# Binding a flavodoxin-like domain-containing protein from Phascolarctobacterium

Target sequence: MQDILIVYDSKTGNTEKVAKALAEAAGERCVLAQVDAAPAADDFAVVVAGYWVDKGAPNAKMKKYLENLHGKKVVLFQTLGADPASDHAVSSLVNAGVLMNKDCKVLGTLSIRGAIDLALIAMMRKMPAGSPHSPSPESEARWAAAASHPDAADLAKAKSFMQGFLAMYDKFLKMM

Starting minibinder sequence: DESDYFREQIRVLFRIKRVIARRRKHGPSDKEDEPALDPFDTFVTFFVRQFASFERAARIWERREQR

A model of the two together, with the target as the first chain:
């Protein structure tokens, strides 16, 4: 029975790579879809929703998707250029969660580092010196640290996360 | 395993709830009368109450809430 919908939007491929790793771990019980082609969420027990972080929040297509969910059990996953353990990563998860209607329930969260869009980096490097978005040693280091991500260890983390979630969720179902 | 999943999610959820609490404390005053529920409120209570193996984690969580 396919009880898991994995729905995502991806700009540069980071979120898609993570979504595919999650789907591999969920196997035949999931449907994997890019948000524009996603089937109706009503047919699934759990929605696993994935976005890339845009200015501290879900990207626009996934923001709209999350706002329109009703009465769903949701697992959130995100890709971002910052450290997944950082306060910025937590803040962006909060921003995603509060978009959803009060009848939705978040059952898990995952953050994965992903390479920052090269077009965005190129644009920031053109900003005047001293502007809030001009390159700094700190921003260049952050861009470099993210550049190889998501890597194999990140994708293994995503698979382990999905396996752990499904084991917990299935245990819950048996107790009902 | 499911214990590793649960511990990691509890840590993240705790940080999420702290962020939400700080925002409500320092947010617009006209929201003070709205219900405090959000999509993250039920995660710990729902799963901890439903799984015996998570009961130990719930006691740790409750101690942090009290002090």
């Amino acid at each position: 029975m396919q009880d898991i919908l994995i729905v995502y939007d991806s700009k540069t491929g980071n979120t898609e790579k993570v979504a595919k790793a999650l789907a591999e771990a969920a196997g035949e019980r999931c449907v994997l879809a890019q948000v524009d082609a996603a089937p109706a969420a009503d047919d699934f027990a759990v929605v696993v929703a994935g976005y890339w972080v845009d200015k501290g929040a879900p990207n626009a297509k996934m923001k709209k998707y999350l706002e329109n969910l009703h009465g769903k059990k949701v697992v959130l996953f995100q890709t971002l250029g910052a450290d997944p353990a950082s306060d910025h990563a937590v803040s962006s998860l909060v921003n995603a969660g509060v978009l959803m209607n009060k009848d939705c329930k978040v059952l898990g969260t995952l953050s994965i580092r992903g390479a920052i869009d090269l077009a965005l980096i190129a644009m920031m490097r053109k900003m005047p010196a001293g502007s809030p978005h001009s390159p700094s040693p700190e921003s260049e280091a952050r861009w470099a640290a993210a550049a190889s991500h998501p890597d194999a260890a990140d994708l293994a983390k995503a698979k382990s996360f999905m396996q752990g979630f499904l084991a917990m969720y299935d245990k819950f179902l048996k107790m009902m | 395993d499911e214990s590793d999943y649960f511990r990691e999610q509890i840590r993240v959820l705790f940080r999420i709830k702290r962020v939400i609490a700080r925002r409500r404390k320092h947010g617009p005053s006209d929201k003070e009368d709205e219900p405090a529920l959000d999509p993250f409120d039920t995660f710990v209570t729902f799963f901890v109450r439903q799984f015996a193996s998570f009961e130990r984690a719930a006691r740790i969580w409750e101690r942090r809430e009290q002090r």

All structures and binding effects described here were computed and should not be taken as laboratory measurements.

## Round 1: Y5I and F46Y

In the binder's first helix, Tyr5 lay against target Phe161, Gly164, Phe165 and Met168 and hydrogen-bonded to the backbone of Leu107. In its second helix, Phe46 touched target Phe172.

With Y5I and F46Y, predicted binding was weaker, and the starting design remained the current lead. The variant could not be placed reliably on the target. A branched isoleucine may cover this hydrophobic patch less well than a flat ring, although the hydroxyl added at position 46 could also have contributed.

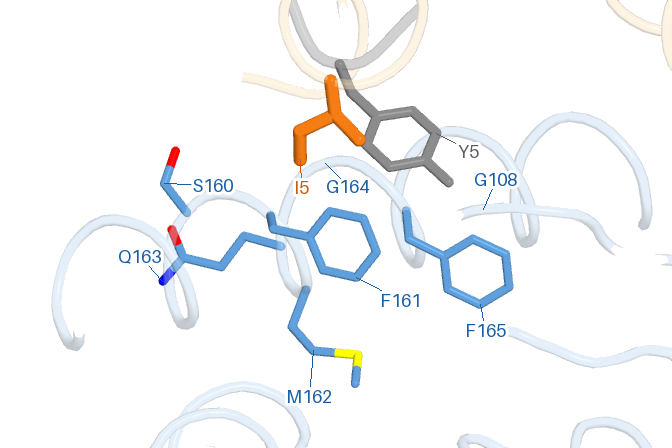
Y5I near target Phe161, Gly164 and Phe165, with the variant overlaid on the earlier pose (old side chain gray, new one orange, target residues blue). In every panel, a dashed line is a polar contact in that particular model; some don't hold up in repeat predictions, and the text doesn't count them.

## Round 2: I16V and I20T

Both mutations shortened side chains in the first helix, where Ile16 contacted target Leu93 and Val94, and Ile20 also met Val94.

The pair was predicted to weaken binding and was dropped. No dependable binding mode emerged. Smaller side chains, one of them polar, probably left the nonpolar face of this target helix poorly covered.

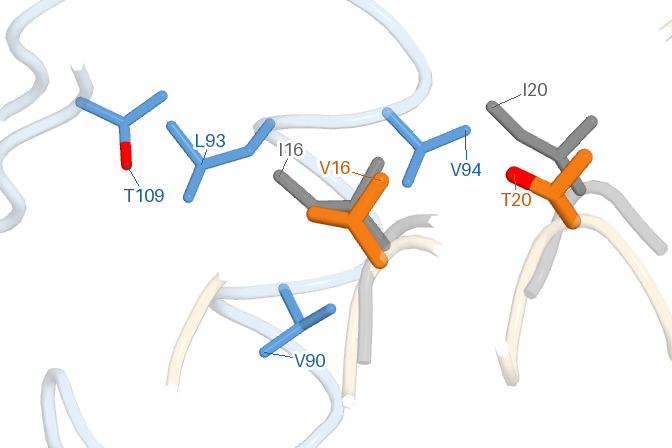
I16V and I20T beside target Val90, Leu93 and Val94.

## Round 3: F43Q and Q50F

These mutations exchanged aromatic and polar residues along the second helix. Phe43 had rested on target Val106 and Leu107, and Gln50 on Phe172.

The variant was predicted to bind more tightly and became the current lead. Gln43 still touched Leu107, while Phe50 reached target Lys171 and Met175. Binder Phe46 gained Met168, though binder residues 9, 39 and 47 lost some contact. A ring plausibly suited the methionine and the aliphatic stem of the lysine, but neither mutation was tested alone.

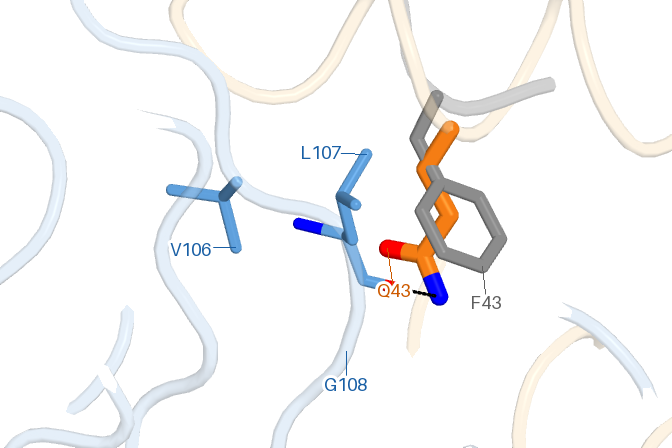
F43Q next to target Val106, Leu107 and Gly108.

## Round 4: I16A and Q43E

I16A cut back the side chain that met target Leu93 and Val94, and Q43E put a negative charge on the residue touching Leu107.

This combination ranked worse and was set aside. The binder shifted, with Ala16 only grazing target Val90 and Val94 and Glu43 lying against Val106 and Leu107. Binder Gln9 gained contacts, but Pro39 lost its backbone hydrogen bond to target Val106. Reduced hydrophobic burial and a carboxylate beside nonpolar residues were both plausible costs.

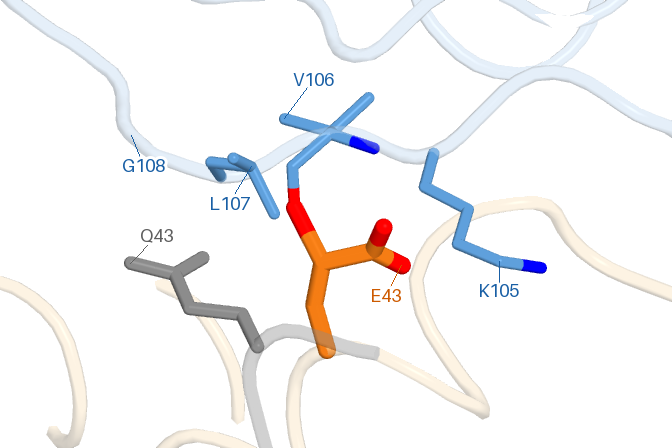
Q43E alongside target Lys105, Val106 and Leu107.

## Round 5: Y5I and I16P

Both mutations fell in the first helix, at Tyr5, which covered the target patch around Phe161 and Phe165, and at Ile16, which met Leu93 and Val94.

Predicted binding was far weaker, so the current lead stood. The modelled placement was too uncertain to assign contacts. Proline lacks the backbone NH needed in mid-helix and may have distorted the helix, compounding the loss of the ring at position 5.

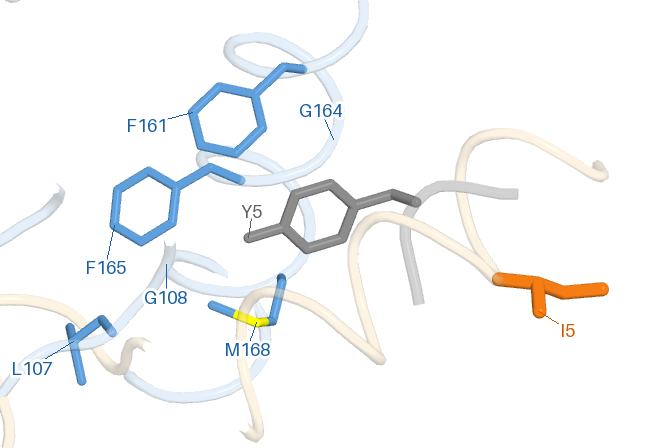
Y5I with target Leu107, Phe161, Phe165 and Met168, the variant superposed on the earlier pose.

## Round 6: R23Y, L37Y and R49V

Arg23, in the first helix, hydrogen-bonded to target Ser91 and Asn95. In the second helix, Leu37 touched target Lys102, and Arg49 brushed Phe172 and Met175.

The triple mutant was predicted to bind more weakly and was not kept. Tyr23 retained the bond to Asn95 and met Val94, but lost Ser91. Tyr37 contacted Asn101 and Lys102 and bonded to the Asn101 backbone, while Val49 touched Phe172. These contacts did not clearly explain the result, though tyrosine may bridge two polar partners less readily than arginine does.

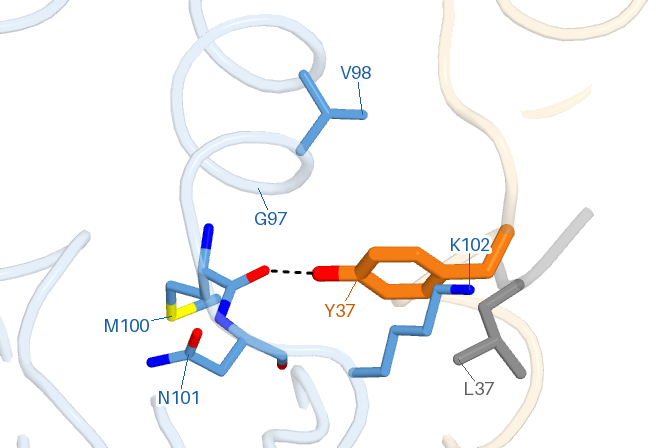
L37Y near target Val98, Asn101 and Lys102.

## Round 7: Q9Y and Q43L

Two binder glutamines were replaced: Gln9, which hydrogen-bonded to the backbone of the target's strand residue Thr109, and Gln43, which touched Leu107.

The mutations were predicted to weaken binding greatly, and both were discarded. No trustworthy pose was found. Removing both amides may have left the target's backbone short of polar partners, but the two effects could not be separated.

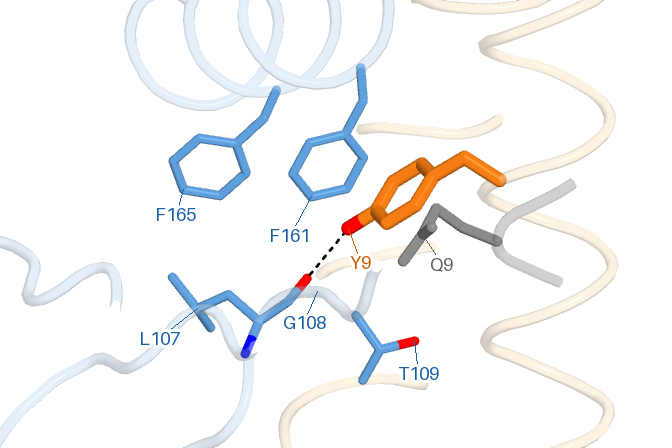
Q9Y beside target Leu107, Gly108, Thr109 and Phe161.

## Round 8: V19W and P39T

Val19, in the first helix, contacted target Val94. Pro39, in the second, sat against target Gly97 and shared a backbone hydrogen bond with Val106.

The variant ranked far worse, leaving the current lead unchanged. Its position on the target was unresolved. Tryptophan may have been too bulky for the space beside Val94, or threonine may have been a poor fit at position 39.

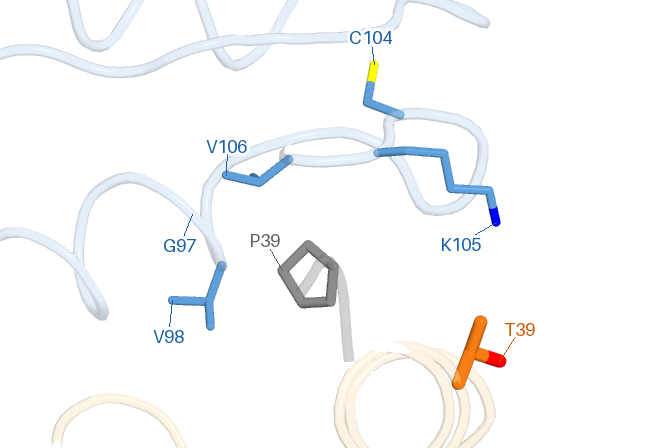
P39T near target Gly97, Cys104 and Val106, with the variant overlaid on the earlier pose.

## Round 9: E34R and P39F

E34R reversed a charge at a second-helix position with no lasting target contact. P39F replaced the proline that met target Gly97 and Val106.

Predicted binding was stronger, and this design became the current lead. Arg34 also stayed clear of the target. Phe39 gave up the proline's contacts and lay against Lys102 as the binder shifted. Binder Val19 gained target Val90, and Arg23 gained Val94 and a bond to the Ser91 backbone, while binder residues 40, 42 and 43 lost contacts. Closer seating of the first helix may have explained the gain, with either mutation contributing.

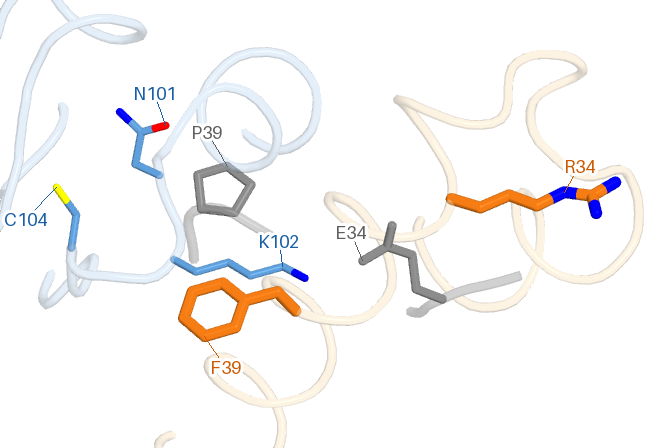
P39F and E34R with target Asn101, Lys102 and Cys104, the old binder overlaid on the new pose.

## Round 10: D1S, V19S and F47L

Asp1, at the binder's N-terminus, made no persistent contact. Val19 touched target Val90 and Val94, and Phe47, in the second helix, touched Leu107 and Met176.

Together these mutations were predicted to strengthen binding, and all were carried forward. Ser1 remained free, Ser19 only skimmed target Val90, Ser91 and Val94, and Leu47 kept Leu107. Binder Gln9 traded its bond to Thr109 for contact with Phe161, while Tyr5 lost target Met168 and Ile16 lost Val94. Smaller side chains may have eased the fit, but the contacts offered no clear explanation.

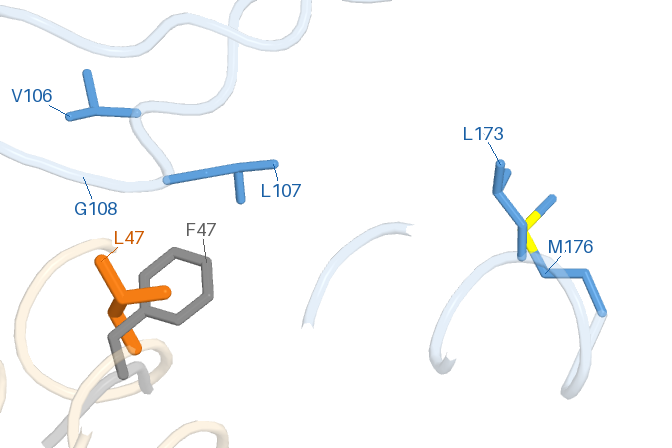
F47L near target Leu107, Leu173 and Met176.

## Round 11: Y5F, F6L and Q9Y

These mutations clustered early in the first helix. Tyr5 touched target Phe161, Gly164 and Phe165 and bonded to the Phe165 backbone. Phe6 met Met168, and Gln9 met Phe161.

Predicted binding was essentially unchanged, and the current lead was retained. Phe5 covered the same patch plus Gly108 and Met168, and Leu6 kept Met168. Tyr9 lay along target Leu107 to Thr109, bonding to the backbones of Val106 and Gly108. Gains and losses elsewhere may have cancelled out. The result suggested that the ring at position 5 mattered more than its hydroxyl, and that Tyr9 was tolerable in this setting, unlike the combination in round 7.

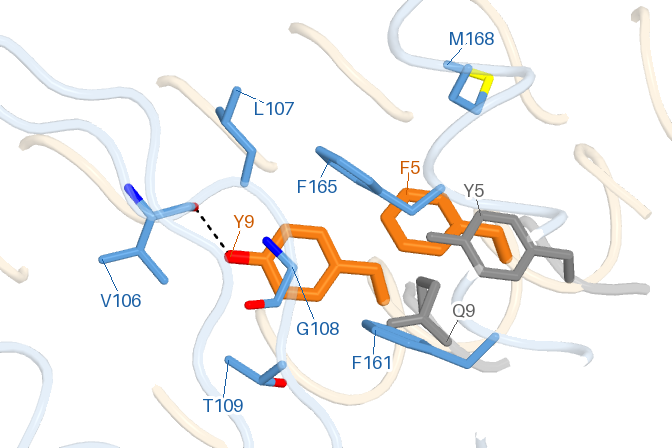
Y5F and Q9Y with target Val106, Gly108, Phe161 and Phe165.

## Round 12: E32H and P35K

Neither Glu32, in the loop between the binder's helices, nor Pro35, early in the second helix, contacted the target consistently.

The variant ranked about the same and was not adopted. His32 and Lys35 likewise stayed off the target, which probably explained why the changes in charge mattered little.

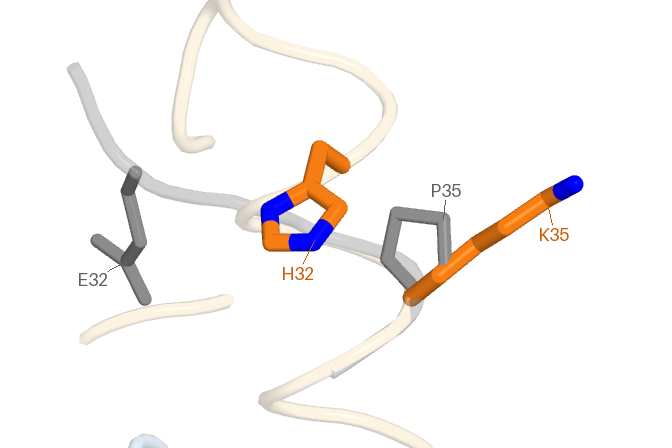
E32H and P35K, with the old binder overlaid on the new pose and no target residue close enough to draw.

## Round 13: S19V, R49L and F54D

S19V restored valine where serine had skimmed target Val90, Ser91 and Val94. In the second helix, Arg49 had no sustained contact, whereas Phe54 rested on target Met168 and Lys171.

This design was predicted to bind far more weakly and was abandoned. The binder moved, Val19 met Val94, Leu49 stayed free, and Asp54 merely grazed Met175. Some first-helix contacts returned, but Arg23 lost its bond to the target's Ser91 backbone and Gln43 its bond to the Cys104 backbone. Since earlier leads had carried Val19, replacing a hydrophobic ring with a short acid at position 54 was the likeliest cause, though it was not isolated.

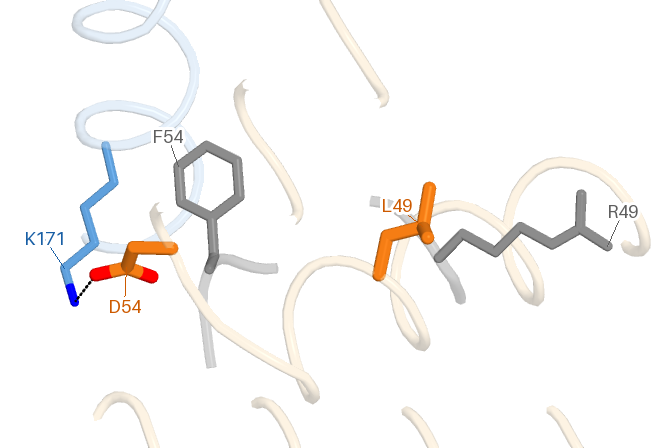
F54D and R49L with target Lys171, the old binder superposed on the new pose.

## Round 14: E32H and T42S

The loop mutation E32H was paired with T42S in the second helix. Neither old residue held a stable contact in the current lead.

Again predicted binding hardly changed, and neither mutation was kept. The new side chains did not engage the target, consistent with both positions lying outside the interface.

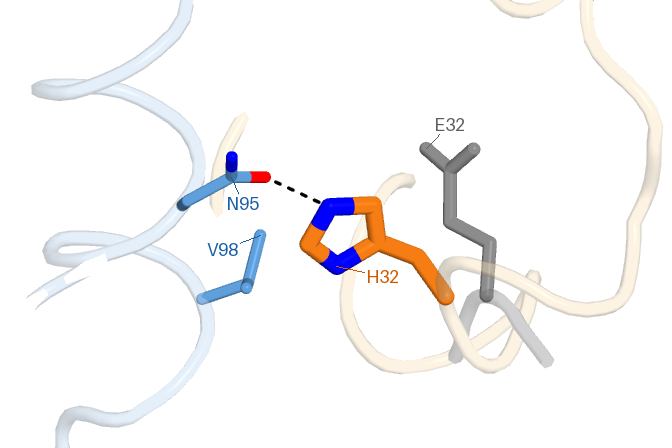
E32H with target Asn95 and Val98.

## Round 15: F40I and Q43E

In the second helix, Phe40 covered target Gly97, Val98 and Val106. Gln43 by now hydrogen-bonded to the backbones of target Cys104 and Val106.

The pair ranked far worse, and the current lead stayed in place. Ile40 only brushed Val94, and Glu43 touched Val106 without either hydrogen bond. Binder Phe51 also lost target Met168, despite small gains at Glu2 and Gln9. Isoleucine probably could not replace a ring lying over glycine, and a charged glutamate cannot donate hydrogen bonds to backbone carbonyls as glutamine can.

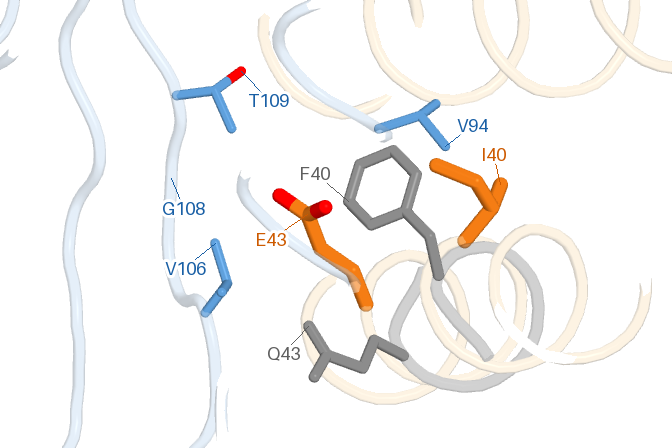
F40I and Q43E near target Val94, Val106 and Gly108, with the old binder overlaid on the new pose.

## What this target wants from a binder

The best design came from round 10 and carried D1S, V19S, E34R, P39F, F43Q, F47L and Q50F. It ranked far better than the start, with a confidently predicted interface.

Final sequence: SESDYFREQIRVLFRIKRSIARRRKHGPSDKEDRPALDFFDTQVTFLVRFFASFERAARIWERREQR

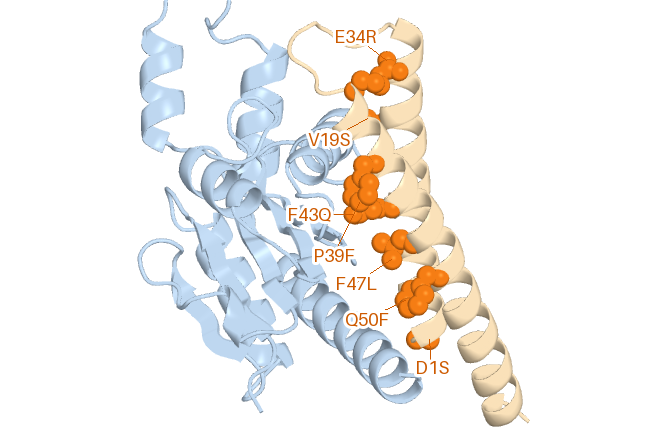
The whole final complex, with the target pale blue, the binder pale orange and side chains that differ from the start as orange spheres.

Because mutations always came in groups, preferences at single positions remain inferences. The predictions favored broad hydrophobic cover of the target helix running through Phe161, Phe165, Met168 and Phe172. This came from an aromatic ring at binder position 5, phenylalanine or leucine at 6, and phenylalanines at 50, 51 and 54, with binder Glu2 forming a salt bridge to target Lys171.

On the target helix bearing Leu93 and Val94, they favored isoleucines at binder positions 16 and 20 and a small residue at 19. Arginines flanked these, with Arg15 pairing with target Asp87 and Arg23 bonding to Ser91 and Asn95. Around the adjoining target loop, the favored binder set Phe39 against Lys102, Phe40 over Gly97, Val98 and Val106, and Leu47 on Leu107, while the neutral amide of Gln43 bonded to the backbone.

The predictions disfavored combinations that removed the ring at binder position 5, 40 or 54, put a smaller residue or proline at 16, tryptophan at 19, or glutamate or leucine at 43. The changes tried at positions 32, 35 and 42 made little difference to predicted binding.